Mutational analysis of a minibinder against a Burkholderiaceae STAS-like domain-containing protein

Target sequence: MKRLVFAPEYTDLASRRLAADLRVDVAKALVDGHFVSIDLRRVESVSESYADELFGILAIGLGLEEFVKRVAILHANGHVLRVIAQALKDRLEEGDAVAARSQIQSLVAAKHASNRRLAHC

Starting binder sequence (74 residues): SPEELFERLLEGAKKGKLDLKDYADEFKKMDKVEQYAFLTELANKIAEEYGLSEEEAIEVAKVLSGFYLALNSN

Backbone model:
Amino acid sequence: MKRLVFAPEYTDLASRRLAADLRVDVAKALVDGHFVSIDLRRVESVSESYADELFGILAIGLGLEEFVKRVAILHANGHVLRVIAQALKDRLEEGDAVAARSQIQSLVAAKHASNRRLAHC
Amino acid sequence: SPEELFERLLEGAKKGKLDLKDYADEFKKMDKVEQYAFLTELANKIAEEYGLSEEEAIEVAKVLSGFYLALNSN
């Protein structure tokens, strides 16, 4: 188990595509069992779309607890951190709604399976 | 206030004392994302103020992440 460091080289992070490219590399490191540090010392600004694509999607995939345990954000200024935090909040609120919907769908599916079983018996 | 709490914790860190549990009730007034942003910014500011190495900055971040997780466990 290692700690891998990713340090974006641009002062302004705005490309959703570049965010997705970095997220793939970070996700691979996480799947391999590593801890990840994202060093934002060169970064002055992050767009909402970049923060969502890199951090929001990672957080919902891992869950907030695992994200906090395994991903460290280093040397970020306060403005950048506010943008990242908002992206995390937005995705986690969406994830709660999706989870509730999935639970309802699972209950409905279980009821349909039960009804079919009774019809065969 | 969050601003007063931040400055007090940063001052405590300069003295080598960061007793986060003393302020648990104040942290619990923030939602989980506000707590995360606050603690991450604090860790980054400590690293900046002390000129910490990469390894030292990571260790500070781990301590604050551990506190965040303790706040949010039952």
């Amino acid at each position: 188990m290692k700690r891998l460091v990713f340090a974006p080289e641009y002062t302004d992070l705005a490309s959703r595509r570049l965010a997705a490219d970095l997220r793939v590399d970070v996700a691979k490191a996480l799947v391999d069992g590593h801890f990840v540090s994202i060093d934002l010392r060169r970064v002055e600004s992050v767009s909402e779309s970049y923060a969502d694509e890199l951090f929001g999607i990672l957080a919902i995939g891992l869950g907030l607890e695992e994200f906090v345990k395994r991903v460290a954000i280093l040397h970020a200024n306060g403005h950048v951190l506010r943008v990242i935090a908002q992206a995390l909040k937005d995705r986690l609120e969406e994830g709660d709604a999706v989870a509730a919907r999935s639970q309802i769908q699972s209950l409905v599916a279980a009821k349909h399976a039960s009804n079919r079983r009774l019809a065969h018996c | 206030s969050p601003e007063e709490l931040f400055e007090r914790l940063l001052e405590g860190a300069k003295k080598g004392k960061l007793d986060l549990k003393d302020y648990a009730d104040e942290f619990k007034k923030m939602d989980k994302v506000e707590q995360y942003a606050f603690l991450t910014e604090l860790a980054n500011k400590i690293a900046e103020e002390y000129g910490l190495s990469e390894e030292e900055a990571i260790e500070v971040a781990k301590v604050l992440s551990g506190f965040y997780l303790a706040l949010n466990s039952n």

The site on the target comprised a helical surface (including L64, E65, V68, K69, L81, A85, L88 and K89), neighboring strands (including R3, F35, D39, I73 and L74) and loop residues R41, H75 and A76. The starting binder faced it with helices 3 and 4. All structures and outcomes below were computed, and none was measured at the bench. In each round the binder was mutated and compared with the baseline, the best design up to that point.

(1) The A37V/E41D/E54D/A57L variant was predicted to gain affinity and became the baseline. On helix 3, V37 settled against target A85, which alanine had only grazed, while D41 stayed on target L81 but gave up the salt bridge to R82. On helix 4, D54 remained near the like charge of target D39 but added a salt bridge to R41 and a hydrogen bond to H75. L57 reached target L74 and H75, where alanine had made no steady contact. The added nonpolar and polar contacts may both have helped, but no mutation was tested alone.

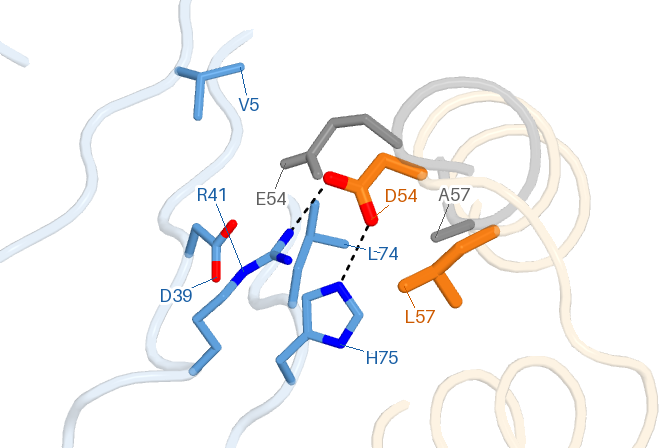
Binder mutations E54D and A57L near target D39, R41, L74 and H75, with old side chains in gray, new ones in orange and target residues in blue. Each close-up shows one of several predicted models, with close polar atoms joined by dashes; only those that persist from model to model count as bonds in the text.

(2) With Y68W, predicted binding rose above the baseline, and the mutation was carried forward. The tyrosine on helix 4 had rested on target V68, whereas tryptophan also covered L64 and E65. Binder S73 gained a hydrogen bond to target E65. The larger ring probably buried more of this partly nonpolar surface.

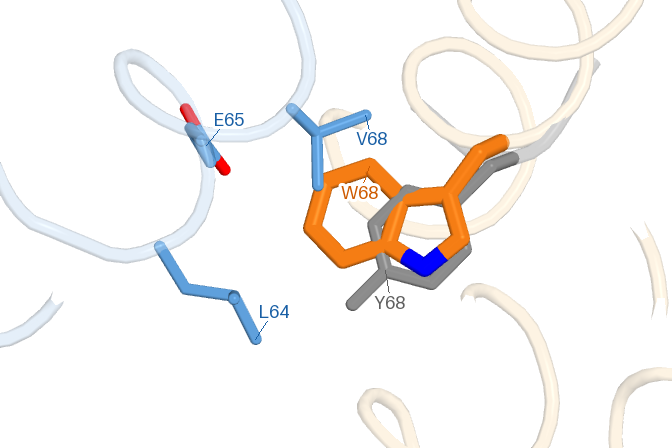
Binder Y68W beside target L64, E65 and V68.

(3) The D31S/K62E variant's modelled affinity stayed about level, and the baseline was retained. The binder's loop residue D31 had only brushed target K89, and serine made no steady contact. On helix 4, E62 replaced a like-charge approach to target R3 with a salt bridge. That pairing brought no net benefit, perhaps because exposed salt bridges are often worth little, or because binder V37 and S65 lost contacts.

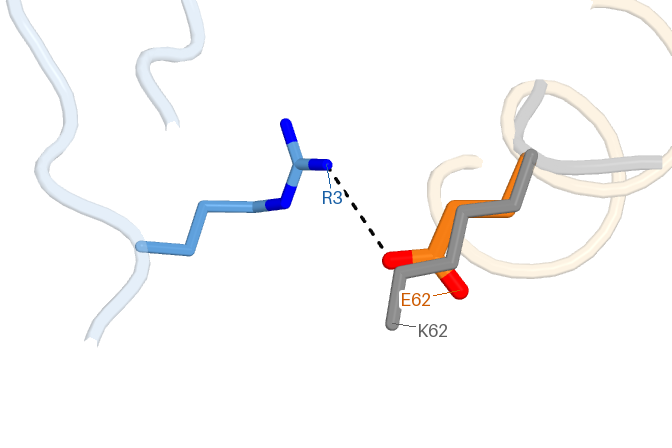
Binder K62E beside target R3.

(4) According to the prediction, V33A/D41N/D54E/N72W bound far worse than the baseline and was discarded. No reliable complex emerged, so the new contacts were unknown. V33 on helix 3 had lain against target A85, L88 and K89, a patch that alanine would fill less well. However, the contacts of D41 and D54 were also at stake, and N72, at the fringe by target E65, became much bulkier. The cause could not be isolated.

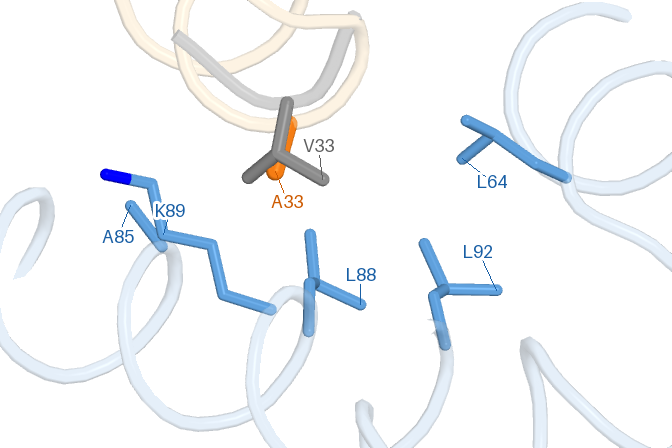
Binder V33A with target L64, A85, L88, K89 and L92.

(5) By the model's reckoning, Y36D/V37I/D54E/L57H was a far weaker binder than the baseline. It could not be placed with confidence and was dropped. Y36 on helix 3 had sat among target F67, V68, I73 and L88, where a charged aspartate would be costly to bury. This was a plausible cause, although the other mutations also altered residues that contacted the target.

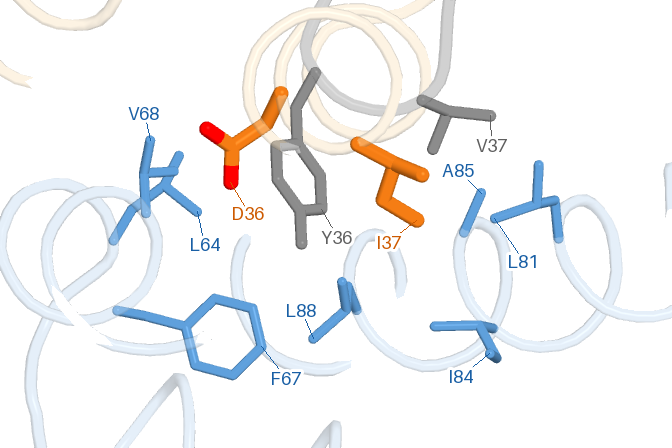
Binder Y36D and V37I near target F67, V68, L81, A85 and L88.

(6) The D54Y variant was predicted to lose affinity and was not kept. Tyrosine contacted target V5 and L74 and hydrogen-bonded to S37, but gave up the salt bridge to R41 and the hydrogen bond to H75. Aspartate's polar contacts were apparently worth more than both the new packing and the relief of repulsion from target D39.

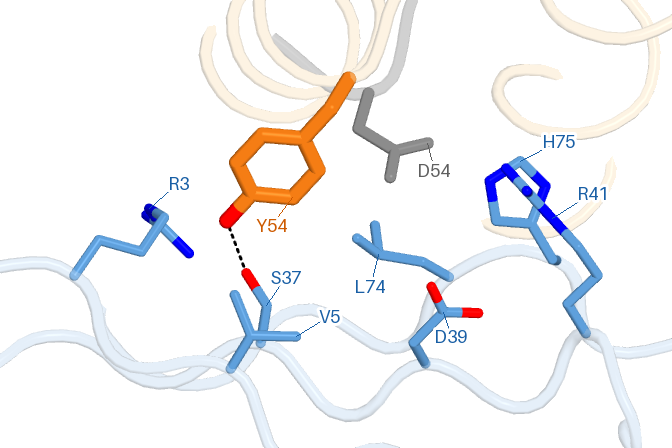
Binder D54Y among target V5, S37, D39, R41, L74 and H75.

(7) For D41R/S65E/N72T, computed binding fell far below the baseline, which stood. No dependable binding mode was found. Binder D41 had touched target L81, S65 had hydrogen-bonded to the backbone of target V68, and N72 had been peripheral. A longer, charged side chain at 65 might have fitted poorly against V68, but the individual effects were unresolved.

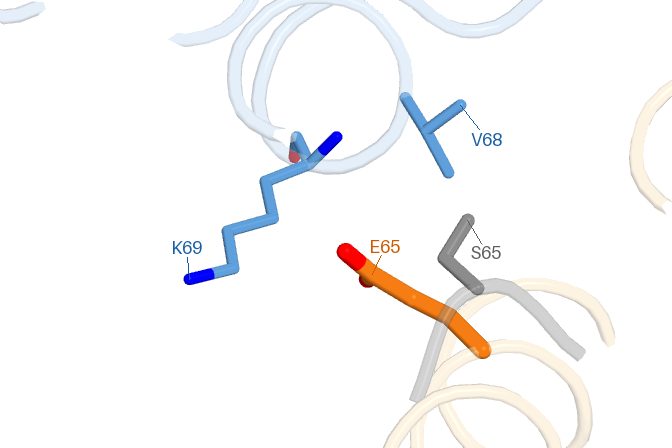
Binder S65E near target V68 and K69.

(8) The L57F/I58V/L69S variant's predicted affinity sank far below the baseline, and it was set aside. F57 kept target L74 but lost H75, V58 kept target R3 but lost L74, and S69 only skimmed target E65 and K69, against which leucine had nestled. Binder D54 and S65 also lost hydrogen bonds. Thinner packing along helix 4 probably accounted for the decline.

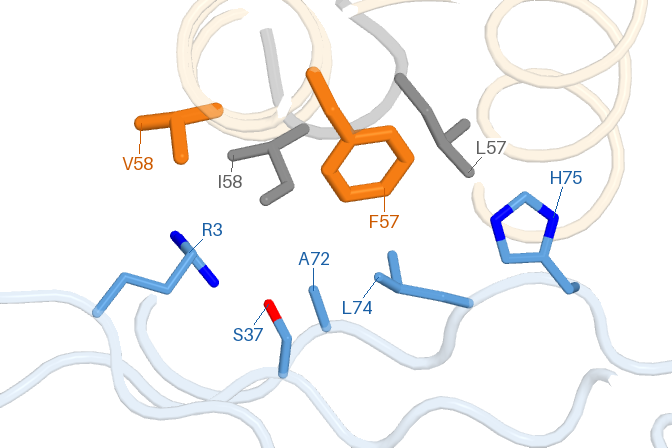
Binder L57F and I58V near target R3, L74 and H75.

(9) According to the prediction, N44V bound far worse than the baseline and was rejected. The asparagine on helix 3 had lain against target H75 and hydrogen-bonded to its backbone. With valine, the model found no convincing complex. Valine's side chain cannot form hydrogen bonds, which suggested that this stretch of target backbone needed a polar partner.

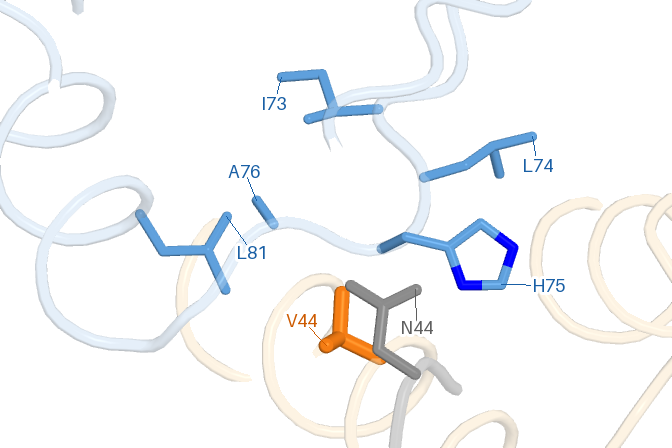
Binder N44V beside target I73, L74, H75 and A76.

(10) By the model's reckoning, D54G/L57F was a much weaker binder than the baseline and was not adopted. F57 preserved leucine's contacts with target L74 and H75, whereas G54 made no steady contact. Losing the bonds to target R41 and H75, together with glycine's tendency to destabilize helices, was the likelier explanation, although phenylalanine was never tested alone.

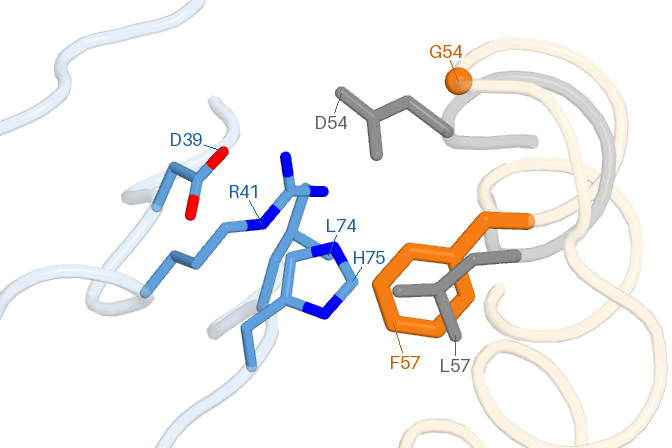
Binder L57F and D54G near target D39, R41, L74 and H75.

(11) The V33I/D54W variant was predicted to lose much of its affinity and was discarded. I33 added target L64 and L92 but lost L88, and binder E34 and V37 also lost packing contacts. W54 touched only target V5, forfeiting R41 and H75. As in round 6, an aromatic ring seemed a poor substitute for aspartate, though V33I may have contributed.

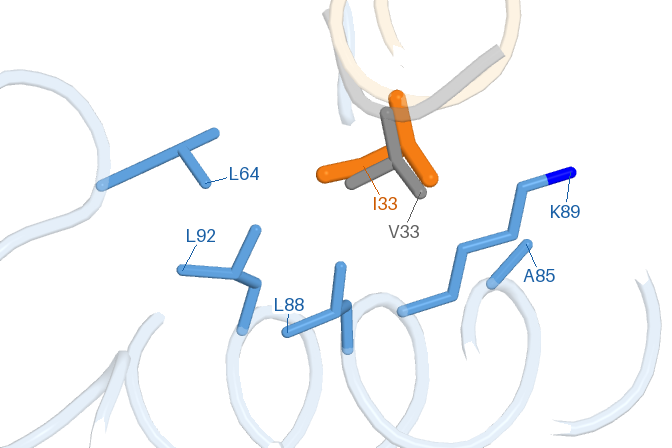
Binder V33I among target L64, A85, L88, K89 and L92.

(12) With K32P/D54E/W68Y, modelled binding dropped far below the baseline, which was unchanged. P32 largely withdrew from target L64, where lysine had rested, and proline may have disturbed helix 3. Y68 lost target E65, reversing the favorable mutation of round 2. E54 retained the same partners as aspartate, so its contacts offered no explanation for the decline.

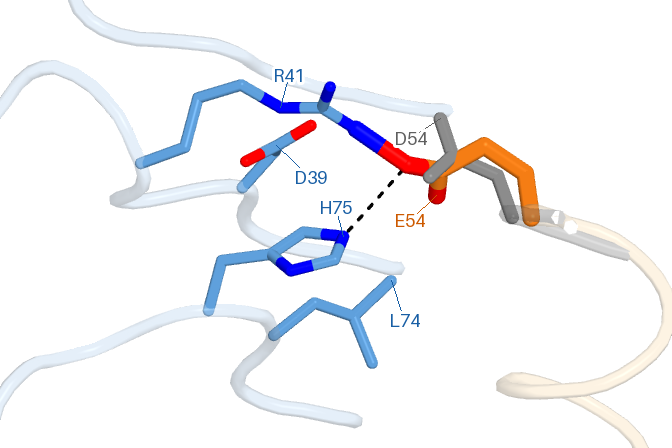
Binder D54E near target D39, R41, L74 and H75.

(13) The L57Y variant's computed affinity remained close to the baseline, and leucine was retained. Tyrosine kept target L74 and H75 and added a hydrogen bond to the H75 backbone, while binder N44 and D54 lost their hydrogen bonds to H75. The position thus accommodated an aromatic ring, with gains and losses apparently cancelling.

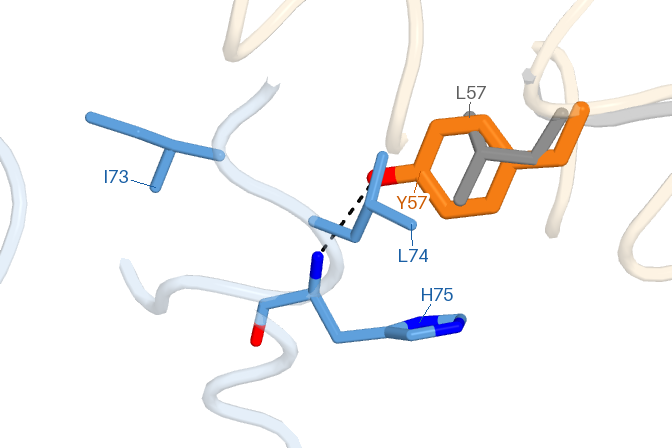
Binder L57Y beside target I73, L74 and H75.

(14) According to the prediction, K32F/L69G bound far worse than the baseline and was dropped. F32 extended from target L64 to L88, K89 and L92, but the binder shifted, and its E34 lost the salt bridge to K89. G69 lost target E65 and K69. As in round 8, removing this leucine accompanied a large decline, although the bulky F32 might itself have displaced the binder.

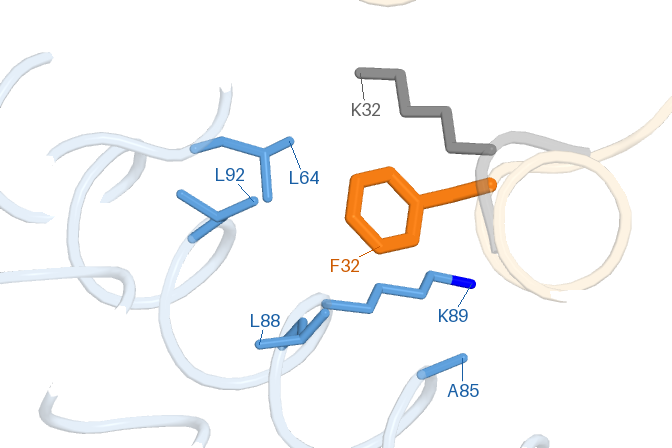
Binder K32F near target L64, L88, K89 and L92, with the old binder superimposed on the new pose.

(15) By the model's reckoning, G12K/E34D was a stronger binder than the baseline and replaced it. Position 12, on helix 1, had no steady target contact before or after. On helix 3, D34 kept the salt bridge to target K89 but not glutamate's packing against it. Binder N44 gained a hydrogen bond to the target A76 backbone, and binder S73 lost its bond to E65. These contacts did not clearly explain the gain, though replacing glycine may have stabilized helix 1.

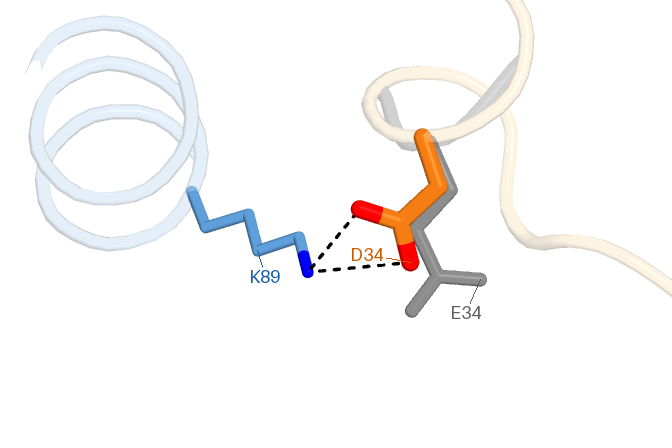
Binder E34D beside target K89.

(16) The D54Y/I58L variant was predicted to lose affinity and was not carried forward. Y54 again exchanged target R41 and H75 for V5, S37 and L74, while L58 kept target R3 but lost L74. The outcome resembled that of D54Y alone, so no separate cost could be assigned to I58L.

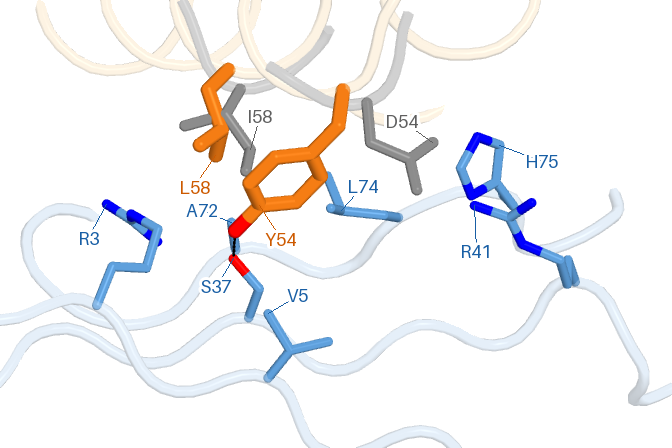
Binder D54Y and I58L near target R3, V5, S37, R41, L74 and H75.

(17) For N44T/V63S/S65A, predicted binding exceeded the baseline, and all three mutations were kept. T44 held the contact and backbone hydrogen bond with target H75, though not the bond to A76. Threonine resembles valine in shape, so the contrast with round 9 suggested that its hydroxyl mattered. On helix 4, A65 traded a hydrogen bond to the target V68 backbone for nonpolar contact with that residue, and position 63 remained without a steady partner. Binder K62 gained target F35, while D54 lost its bond to H75. The improvement could not be attributed to one mutation.

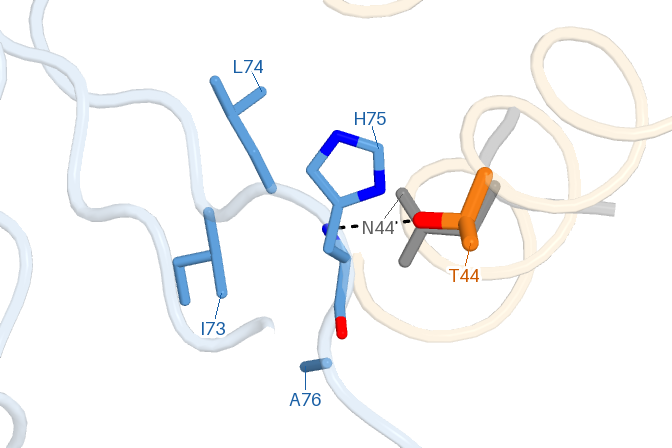
Binder N44T beside target I73, L74, H75 and A76.

The round 17 design was the best overall, with a confidently modelled interface and far better predicted binding than the start. It carried G12K, E34D, A37V, E41D, N44T, E54D, A57L, V63S, S65A and Y68W.

Final binder sequence: SPEELFERLLEKAKKGKLDLKDYADEFKKMDKVDQYVFLTDLATKIAEEYGLSDEELIEVAKSLAGFWLALNSN

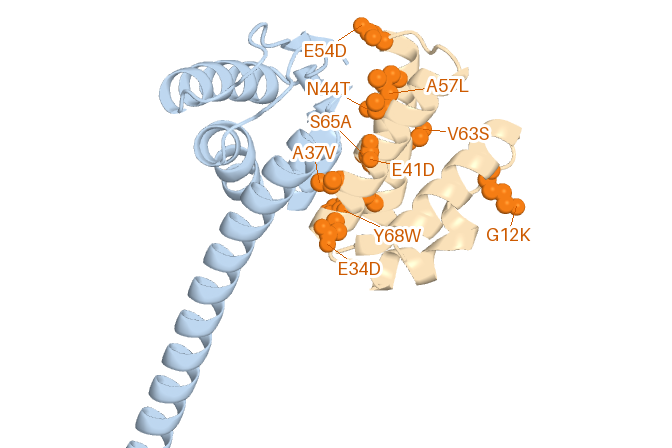
The final complex, with the target in pale blue, the binder in pale orange and side chains that differ from the start as orange spheres.

Overall, the predictions favored broad nonpolar coverage of this target with a few well-placed polar groups. On binder helix 3, V33, Y36, V37 and T40 covered the surface formed by target F67, V68, I73, L81, A85 and L88. On helix 4, L57 (or tyrosine) and I58 met target L74, while A65, W68 and L69 covered target L64, E65, V68 and K69. Tryptophan over tyrosine at 68 was the only gain isolated to one mutation. The favored polar groups were a small hydrogen-bonding residue at binder position 44 for the target H75 backbone, aspartate at 54 for target R41, and an acid at 34 for target K89. The predictions argued most directly against valine at 44 and tyrosine at 54. On the weaker evidence of combined mutations, they also disfavored glycine or tryptophan at 54, charged residues at 36 or 65, proline or phenylalanine at 32, and smaller side chains at 33 or 69.